Mutations in a minibinder against the Falsiroseomonas toxin ParE1/3/4

The binder covered a surface of the Falsiroseomonas toxin ParE1/3/4 that ran from an early strand through a short loop and along a helix, taking in part of a second helix. Hydrophobic side chains formed its middle, and charged ones, mostly arginines, lined its edges. All structures and outcomes here were predicted by computation, and none was checked by experiment.

Target sequence: MLRLRFFPAAIADLVDTRAYVADHRPASAGPLVDRLIDRVRLLADHPDAGERLPRLGPGVRRLTEAPYVILYRTTAEEVQVLRILHGARRITRRALPPG

Starting binder, 66 residues: MKELLEKLAENVEKDPDYASFEELEAVYQKFYKNSNLTEEERKALIEFRKKLFKKFPDEFLKQLNQ

Predicted structure:
């Protein structure tokens, strides 16, 4: 089981997501964020579950939890959660944190 | 999200290359500006800010002077 690390940008994405959903469907915001976090935690046991995105860098993968996409990177030591974005958003190298 | 803030603070202390001050400050501001904080999240945010100041005192003071 690999170590799981959320990068700051992914945490910021979760805060933005919770705030957005709370404005529209207040009772759904907490459960949605919990579902996303739980989905991410499964990556520690299954780091290859997501689709490879080699154009974005070595080890970069995406995992869909509709309508959200979890961008993460695997190394020998850990799973690094890079971003959690709404699936309609364009994903480019600039969307990734440094490193 | 209390646990994520606690882990963020721990990573800042233990890994000097984990993230820049700017990235960490952006997370703080996202939480601070949101009205949906639980009391537990508010307490964790205060502790995160203390550790950010301890790790990056010059950057934090420079920000306050702007």
């Amino acid at each position: 089981m690999l170590r799981l690390r959320f990068f700051p940008a992914a945490i910021a994405d979760l805060v933005d997501t919770r705030a957005y959903v709370a404005d529209h469907r207040p009772a759904s915001a907490g459960p949605l964020v919990d579902r996303l976090i739980d989905r991410v935690r499964l990556l520690a046991d299954h780091p290859d579950a997501g689709e490879r995105l080699p154009r974005l860098g070595p080890g970069v993968r995406r995992l869909t939890e509709a309508p959200y996409v979890i961008l993460y990177r695997t190394t020998a030591e850990e799973v690094q959660v890079l971003r959690i974005l709404h699936g309609a958003r364009r994903i480019t190298r600039r969307a990734l944190p440094p490193g | 999200m209390k646990e994520l803030l606690e882990k963020l603070a721990e990573n800042v202390e233990k890994d000097p290359d984990y993230a820049s001050f700017e990235e960490l400050e952006a997370v703080y501001q996202k939480f601070y500006k949101n009205s949906n904080l639980t009391e537990e999240e508010r307490k964790a945010l205060i502790e995160f800010r203390k550790k950010l100041f301890k790790k990056f005192p010059d950057e934090f003071l420079k920000q306050l002077n702007q």

Each mutant was made from the best design so far, called the parent, and compared with it. All mutations were in the binder.

The first mutant combined Leu5Ile and Leu64Glu, in the first and fourth helices, where neither leucine had a lasting contact with the target. It scored above the starting design and became the parent. The new residues also stayed off the target, but binder Leu4 and Val27 gained contact with target Ile11, and binder Leu8 with target Pro8, suggesting an indirect improvement in fit.

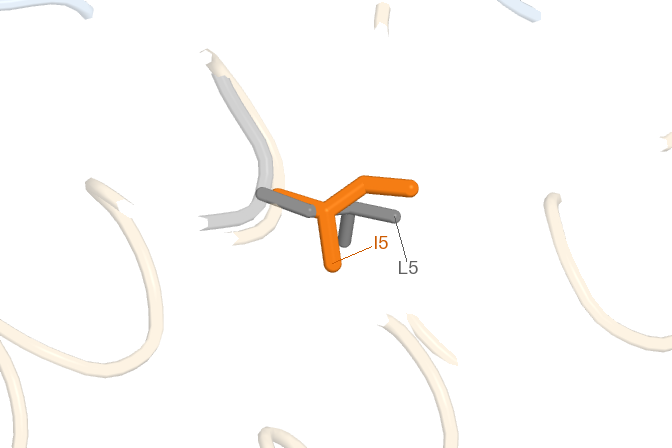
Leu5Ile, with the old side chain gray and the new one orange; target residues, blue in the close-ups, are too distant to appear here. Here and below, any dashes link polar atoms that lie close in one sampled model; the text counts only contacts that most of the models share.

Leu4Ile, Leu8Arg, Ala19Leu and Glu41Asp came next. The two leucines had covered target Phe6, Pro8, Ile11 and Ile37, Ala19 had touched Pro8, and Glu41 had formed a salt bridge with target Arg18. The mutant scored far below the parent and could not be placed reliably on the target. Burying arginine in a hydrophobic patch was one plausible cause among four changes.

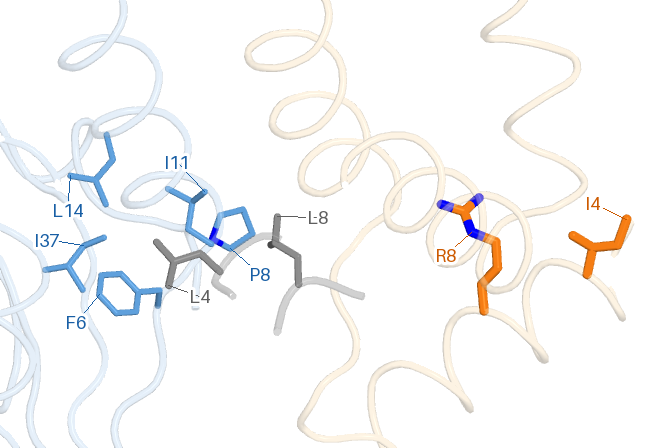
Leu4Ile and Leu8Arg, overlaid on the earlier pose, with target Phe6, Pro8, Ile11 and Ile37.

Glu23Leu replaced a second-helix glutamate that lay against target Pro8. This alone scored far below the parent, leaving no dependable binding geometry. Although proline is nonpolar, the position may have needed an acidic or polar group, which the contacts did not reveal.

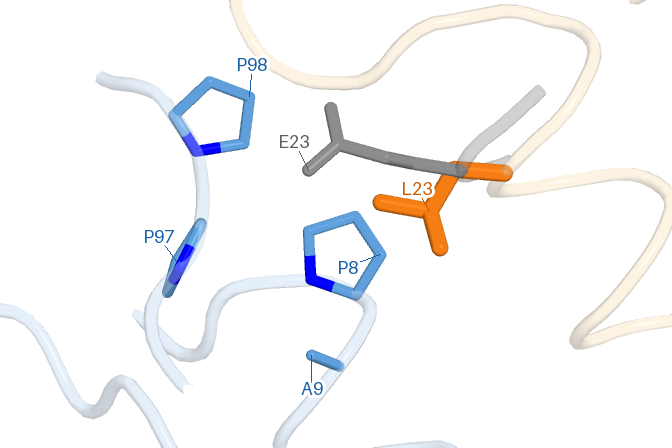
Glu23Leu, overlaid on the earlier pose, with target Pro8, Ala9, Pro97 and Pro98.

Leu8Glu, Tyr18Arg, Glu23Phe and Phe31Leu altered four residues that together touched target Pro8, Ile11 and Val15. Loop residue Tyr18 had also met target Arg5 and Phe7 and hydrogen-bonded to the Phe6 backbone. The result scored far below the parent, with its placement unresolved. New charges against nonpolar surface probably hurt, as might the loss of Glu23.

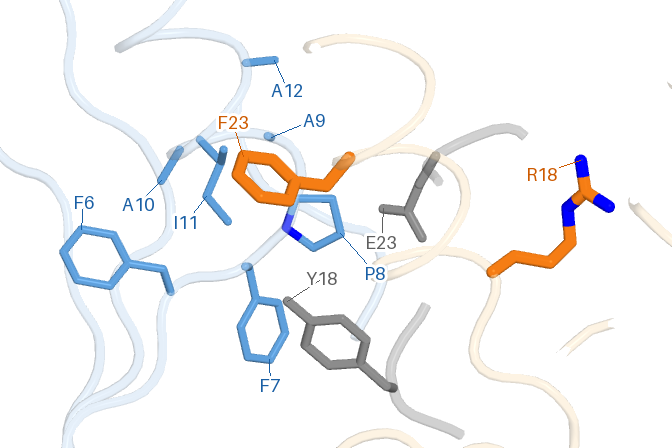
Glu23Phe and Tyr18Arg, overlaid on the earlier pose, with target Phe6 through Ala12.

Asn11Leu, Phe31Leu, Asn34Asp and Lys55Asn were tried together. Asn11 had grazed target Arg5 and Phe6, Phe31 had covered Ile11 and Val15, Asn34 had met Val15, and Lys55 had stood clear. The mutant scored level with the parent and was not kept. Leu11 rested on target Arg5 and Asp34 added a salt bridge to Arg18, but Leu31 fell short of Ile11, and binder Met1 and Leu8 lost target Val33 and Pro8, respectively. Gains and losses may have cancelled.

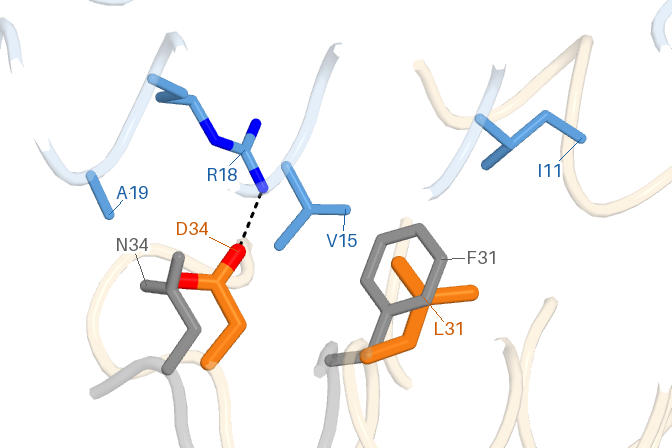
Asn34Asp and Phe31Leu with target Ile11, Val15, Arg18 and Ala19.

Lys7Glu reversed the charge of a first-helix residue with no persistent target contact. It scored above the parent and was carried forward. Glu7 took over a salt bridge to target Arg41 from binder Glu3 and hydrogen-bonded to the target Phe6 backbone, though that bond did not persist in later models. An acid probably suited the neighborhood of Arg41 better than a lysine.

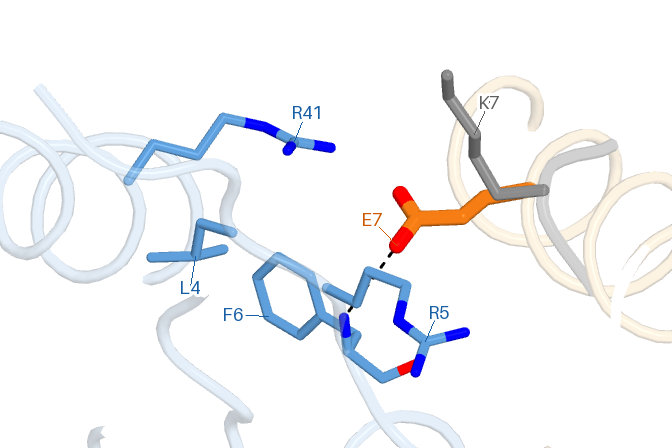
Lys7Glu with target Leu4, Arg5, Phe6 and Arg41.

The next mutant carried Asn11Leu, Tyr32Glu, Asn36Gly and Lys50Glu. Asn11 had lightly touched target Arg5 and Phe6, and Asn36 target Arg18 and Ala22, while the other two lay off the interface. It scored below the parent. Leu11 and Gly36 only brushed Arg5 and Arg18, and binder Leu8 lost target Pro8. Glycine may have loosened its loop, but no single cause was isolated.

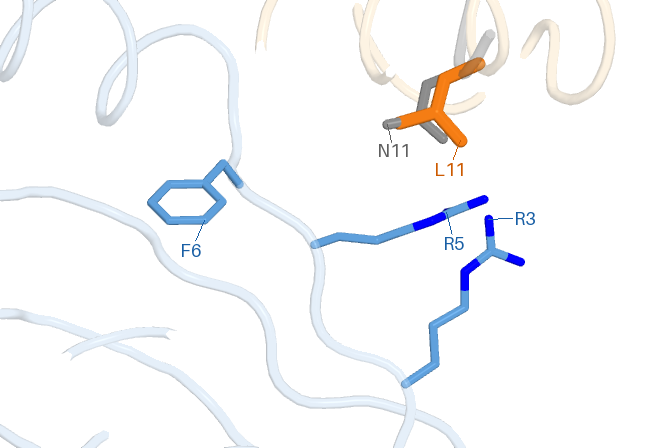
Asn11Leu with target Arg3, Arg5 and Phe6.

Ala26Glu, Lys30Arg, Asn34Asp and Asp58Glu followed. Lys30 had lain across target Ala12 and Val15 and paired with Asp16, Asn34 had touched Val15, and the others had no regular contact. This set scored above the parent and replaced it. Arg30 kept Val15 and the Asp16 salt bridge, Asp34 added a bridge to target Arg18, and binder Asn36 settled against that arginine. Better charge pairing was a likely contributor, although Asn34Asp had also appeared in a mutant with no net gain.

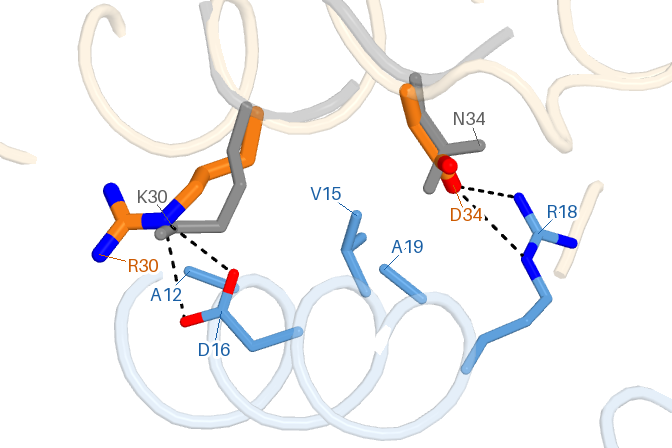
Lys30Arg and Asn34Asp with target Ala12, Val15, Asp16 and Arg18.

Leu4Ala, Glu7Leu, Glu23Arg and Val27Ser changed residues that had touched target Phe6, Ile11 and Ile37 (Leu4), Arg41 (Glu7), Pro8 (Glu23), and Pro8, Ile11 and Ala12 (Val27). Together they scored far below the parent. Ala4 reached only Phe6, and Ser27 retained faint contacts. Leu7 traded the salt bridge for the target's Leu4 and Phe6, while Arg23 met Pro8 and Pro98. Thinner hydrophobic packing and the loss of two acids could each have mattered.

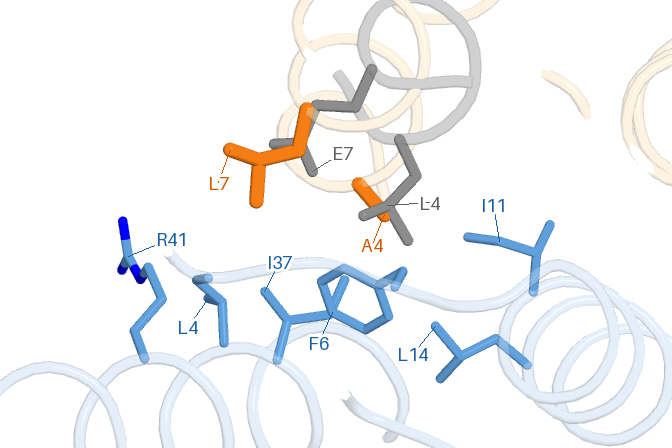
Leu4Ala and Glu7Leu with target Phe6, Ile11, Ile37 and Arg41.

Ala19Leu, now alone, enlarged the loop residue resting on target Pro8. It scored far below the parent. Leu19 merely skimmed target Arg5, Phe6 and Pro8, binder Asp15 switched from Arg5 to Arg3, and binder Leu4 and Leu8 lost Ile11 and Pro8, respectively. Despite a new backbone hydrogen bond from binder Tyr18 to Arg5, the extra bulk apparently pushed the binder out of position.

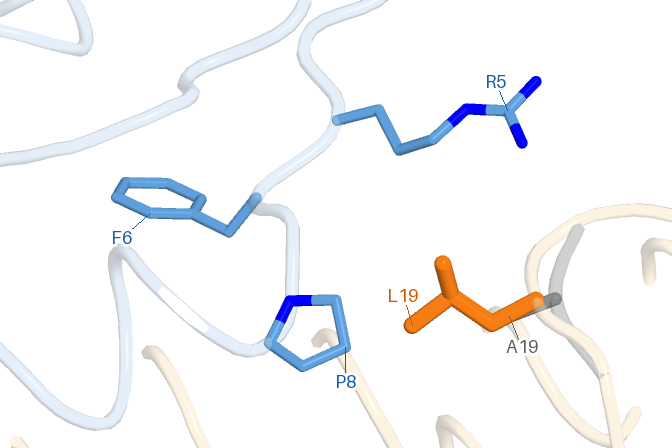
Ala19Leu, with the old binder overlaid on the new pose, beside target Arg5, Phe6 and Pro8.

Asn11His put a ring at the first-helix position that grazed target Arg5 and Phe6. The mutant scored below the parent. His11 made fuller contact with Arg5, so the contacts offered no clear explanation.

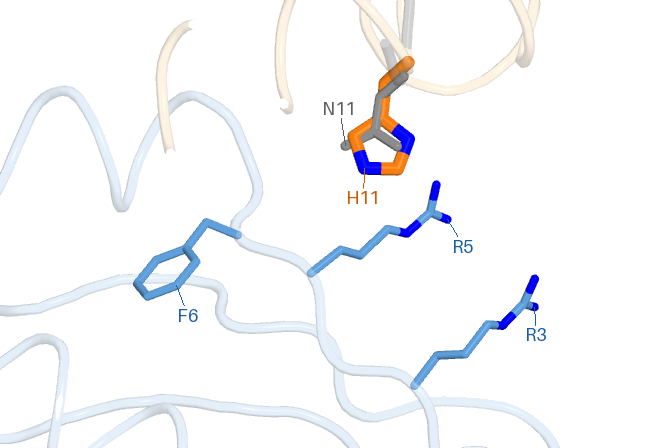
Asn11His with target Arg3, Arg5 and Phe6.

Leu24Lys introduced a charge where the second helix leaned on target Pro8. This scored below the parent. Lys24 hardly reached the proline, and binder Tyr18 lost both Pro8 and its hydrogen bond to Phe6, though binder Asn11 gained one to target Arg5. The leucine may have helped hold Tyr18 in place.

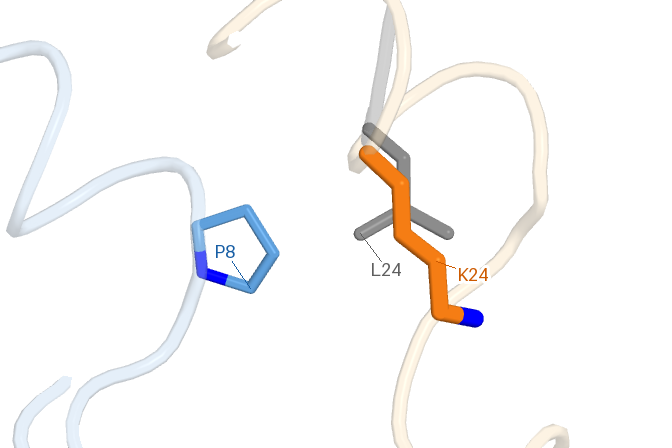
Leu24Lys with target Pro8.

Asn11Leu, Ala19Gly, Val27Thr and Glu41Asp affected, in order, light contact with target Arg5 and Phe6, contact with Pro8, packing across Pro8, Ile11 and Ala12, and a salt bridge to Arg18. The combination scored far below the parent and yielded no trustworthy complex. A floppier loop, a hydroxyl in the hydrophobic center or a shortened acid might each have contributed.

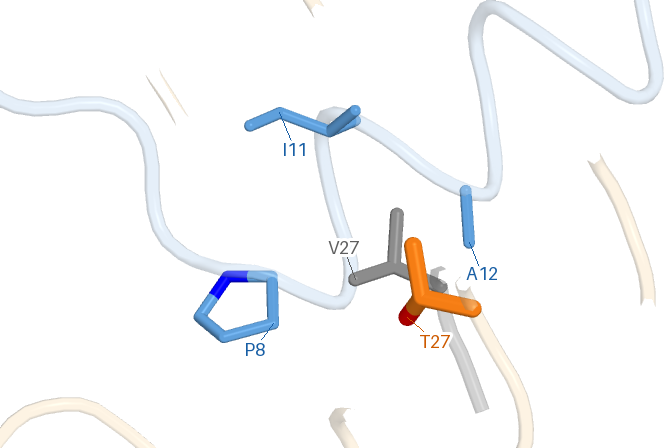
Val27Thr with target Pro8, Ile11 and Ala12.

Met1Asp, Asn11Glu, Val27Tyr and Leu37Gln were then combined. Met1 had spanned target Leu14, Val15, Arg18 and Val33, and Val27 had covered Pro8, Ile11 and Ala12. Asn11 and Leu37 had been marginal contacts, near Arg5 and Arg18. The mutant scored far below the parent, and its position on the target was uncertain. Charge at position 1 and crowding at 27 were plausible causes.

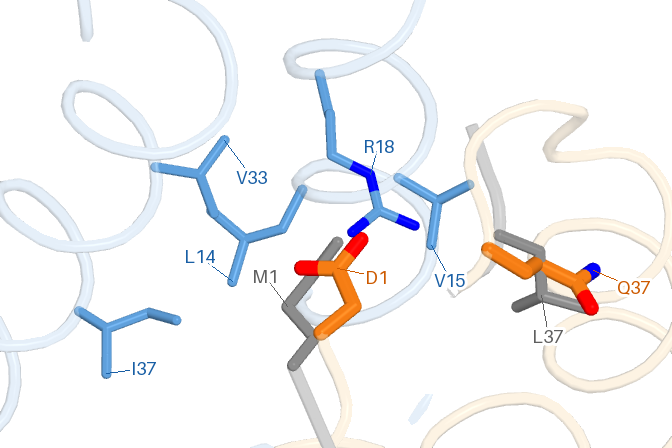
Met1Asp and Leu37Gln, overlaid on the earlier pose, with target Leu14, Val15, Arg18 and Val33.

Glu23Tyr swapped the glutamate against target Pro8 for an aromatic residue. It scored far below the parent. Tyr23 left Pro8 for Pro98, near the target's C-terminus. Together with the leucine, phenylalanine and arginine mutants, this suggested that the site disfavored bulk or needed its acid.

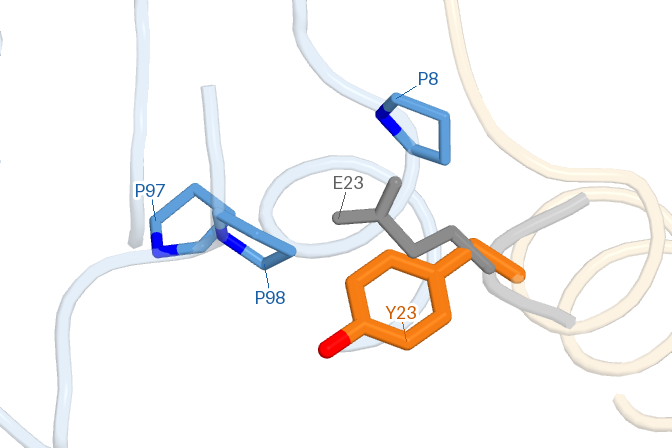
Glu23Tyr with target Pro8, Pro97 and Pro98.

Leu4Asp placed an acid where leucine had nestled among target Phe6, Ile11 and Ile37. The mutant scored far below the parent, and no credible binding mode emerged. Aspartate would have lost that packing and been costly to strip of water.

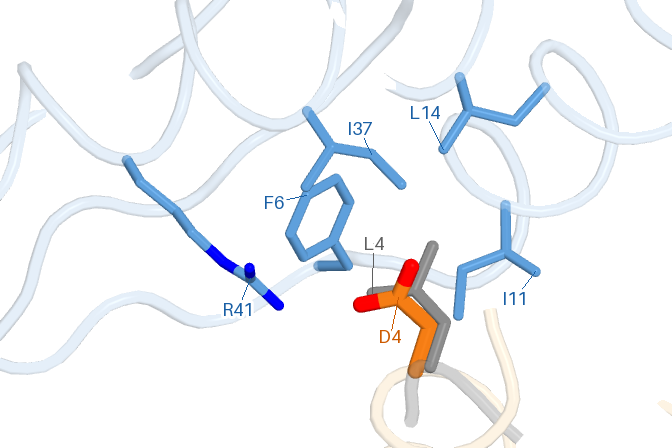
Leu4Asp with target Phe6, Ile11, Leu14, Ile37 and Arg41.

Glu23Asp and Asn36Phe changed residues touching target Pro8 and Arg18, respectively. The pair scored about even with the parent and was not retained. Asp23 stayed on Pro8, consistent with a preference for an acid, while Phe36 exchanged Arg18 for target Ala19 and Ala22.

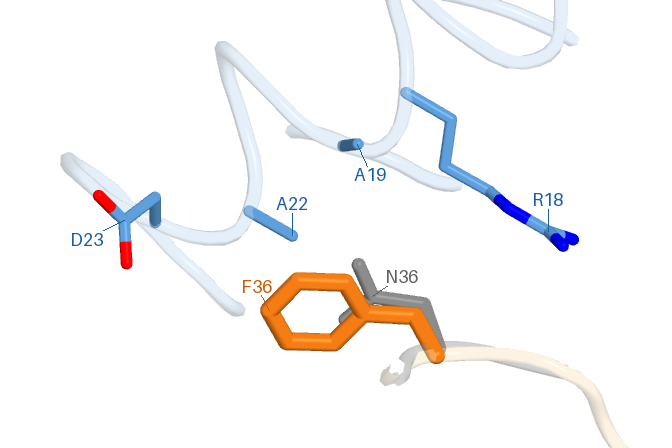
Asn36Phe with target Arg18, Ala19, Ala22 and Asp23.

Tyr18Ile removed the ring that lay along target Arg5, Phe7 and Pro8 and hydrogen-bonded to the Phe6 backbone. It scored below the parent. Ile18 kept only Arg5, and binder Val27 lost target Ile11 and Ala12. Tyrosine's reach and hydrogen bonding probably helped seat the binder.

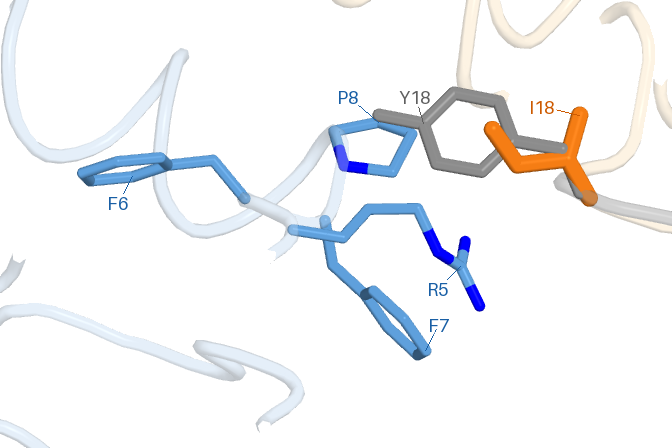
Tyr18Ile with target Arg5, Phe6, Phe7 and Pro8.

The best design therefore carried Leu5Ile, Lys7Glu, Ala26Glu, Lys30Arg, Asn34Asp, Asp58Glu and Leu64Glu. It scored far above the start, and its interface was predicted with confidence.

Final binder: MKELIEELAENVEKDPDYASFEELEEVYQRFYKDSNLTEEERKALIEFRKKLFKKFPEEFLKQENQ

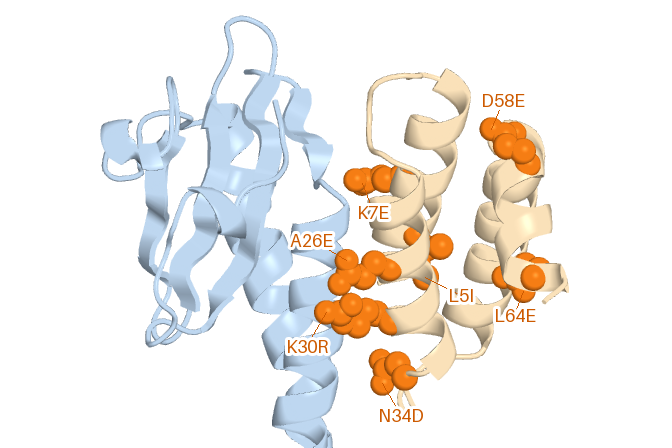
The final complex, with the target pale blue, the binder pale orange and side chains that differ from the start as orange spheres.

The predictions favored hydrophobic cover for target Phe6, Pro8, Ile11, Val15 and Ile37, supplied by binder Met1, Leu4, Leu8, Leu24, Val27 and Phe31. Single mutations supported the leucines at 4 and 24, while evidence for the rest came from contacts and combined changes. Around target Pro8, the models preferred tyrosine at binder position 18, alanine at 19 and an acid at 23.

At the rim, the favored design matched the target's charges: binder Glu7 with Arg41, Asp15 with Arg5, Asp34 and Glu41 with Arg18, and Arg30 with Asp16. Only Glu7 was shown to help on its own. The predictions argued against charge in the hydrophobic center, extra bulk at 19, leucine or aromatic residues at 23, and histidine at 11.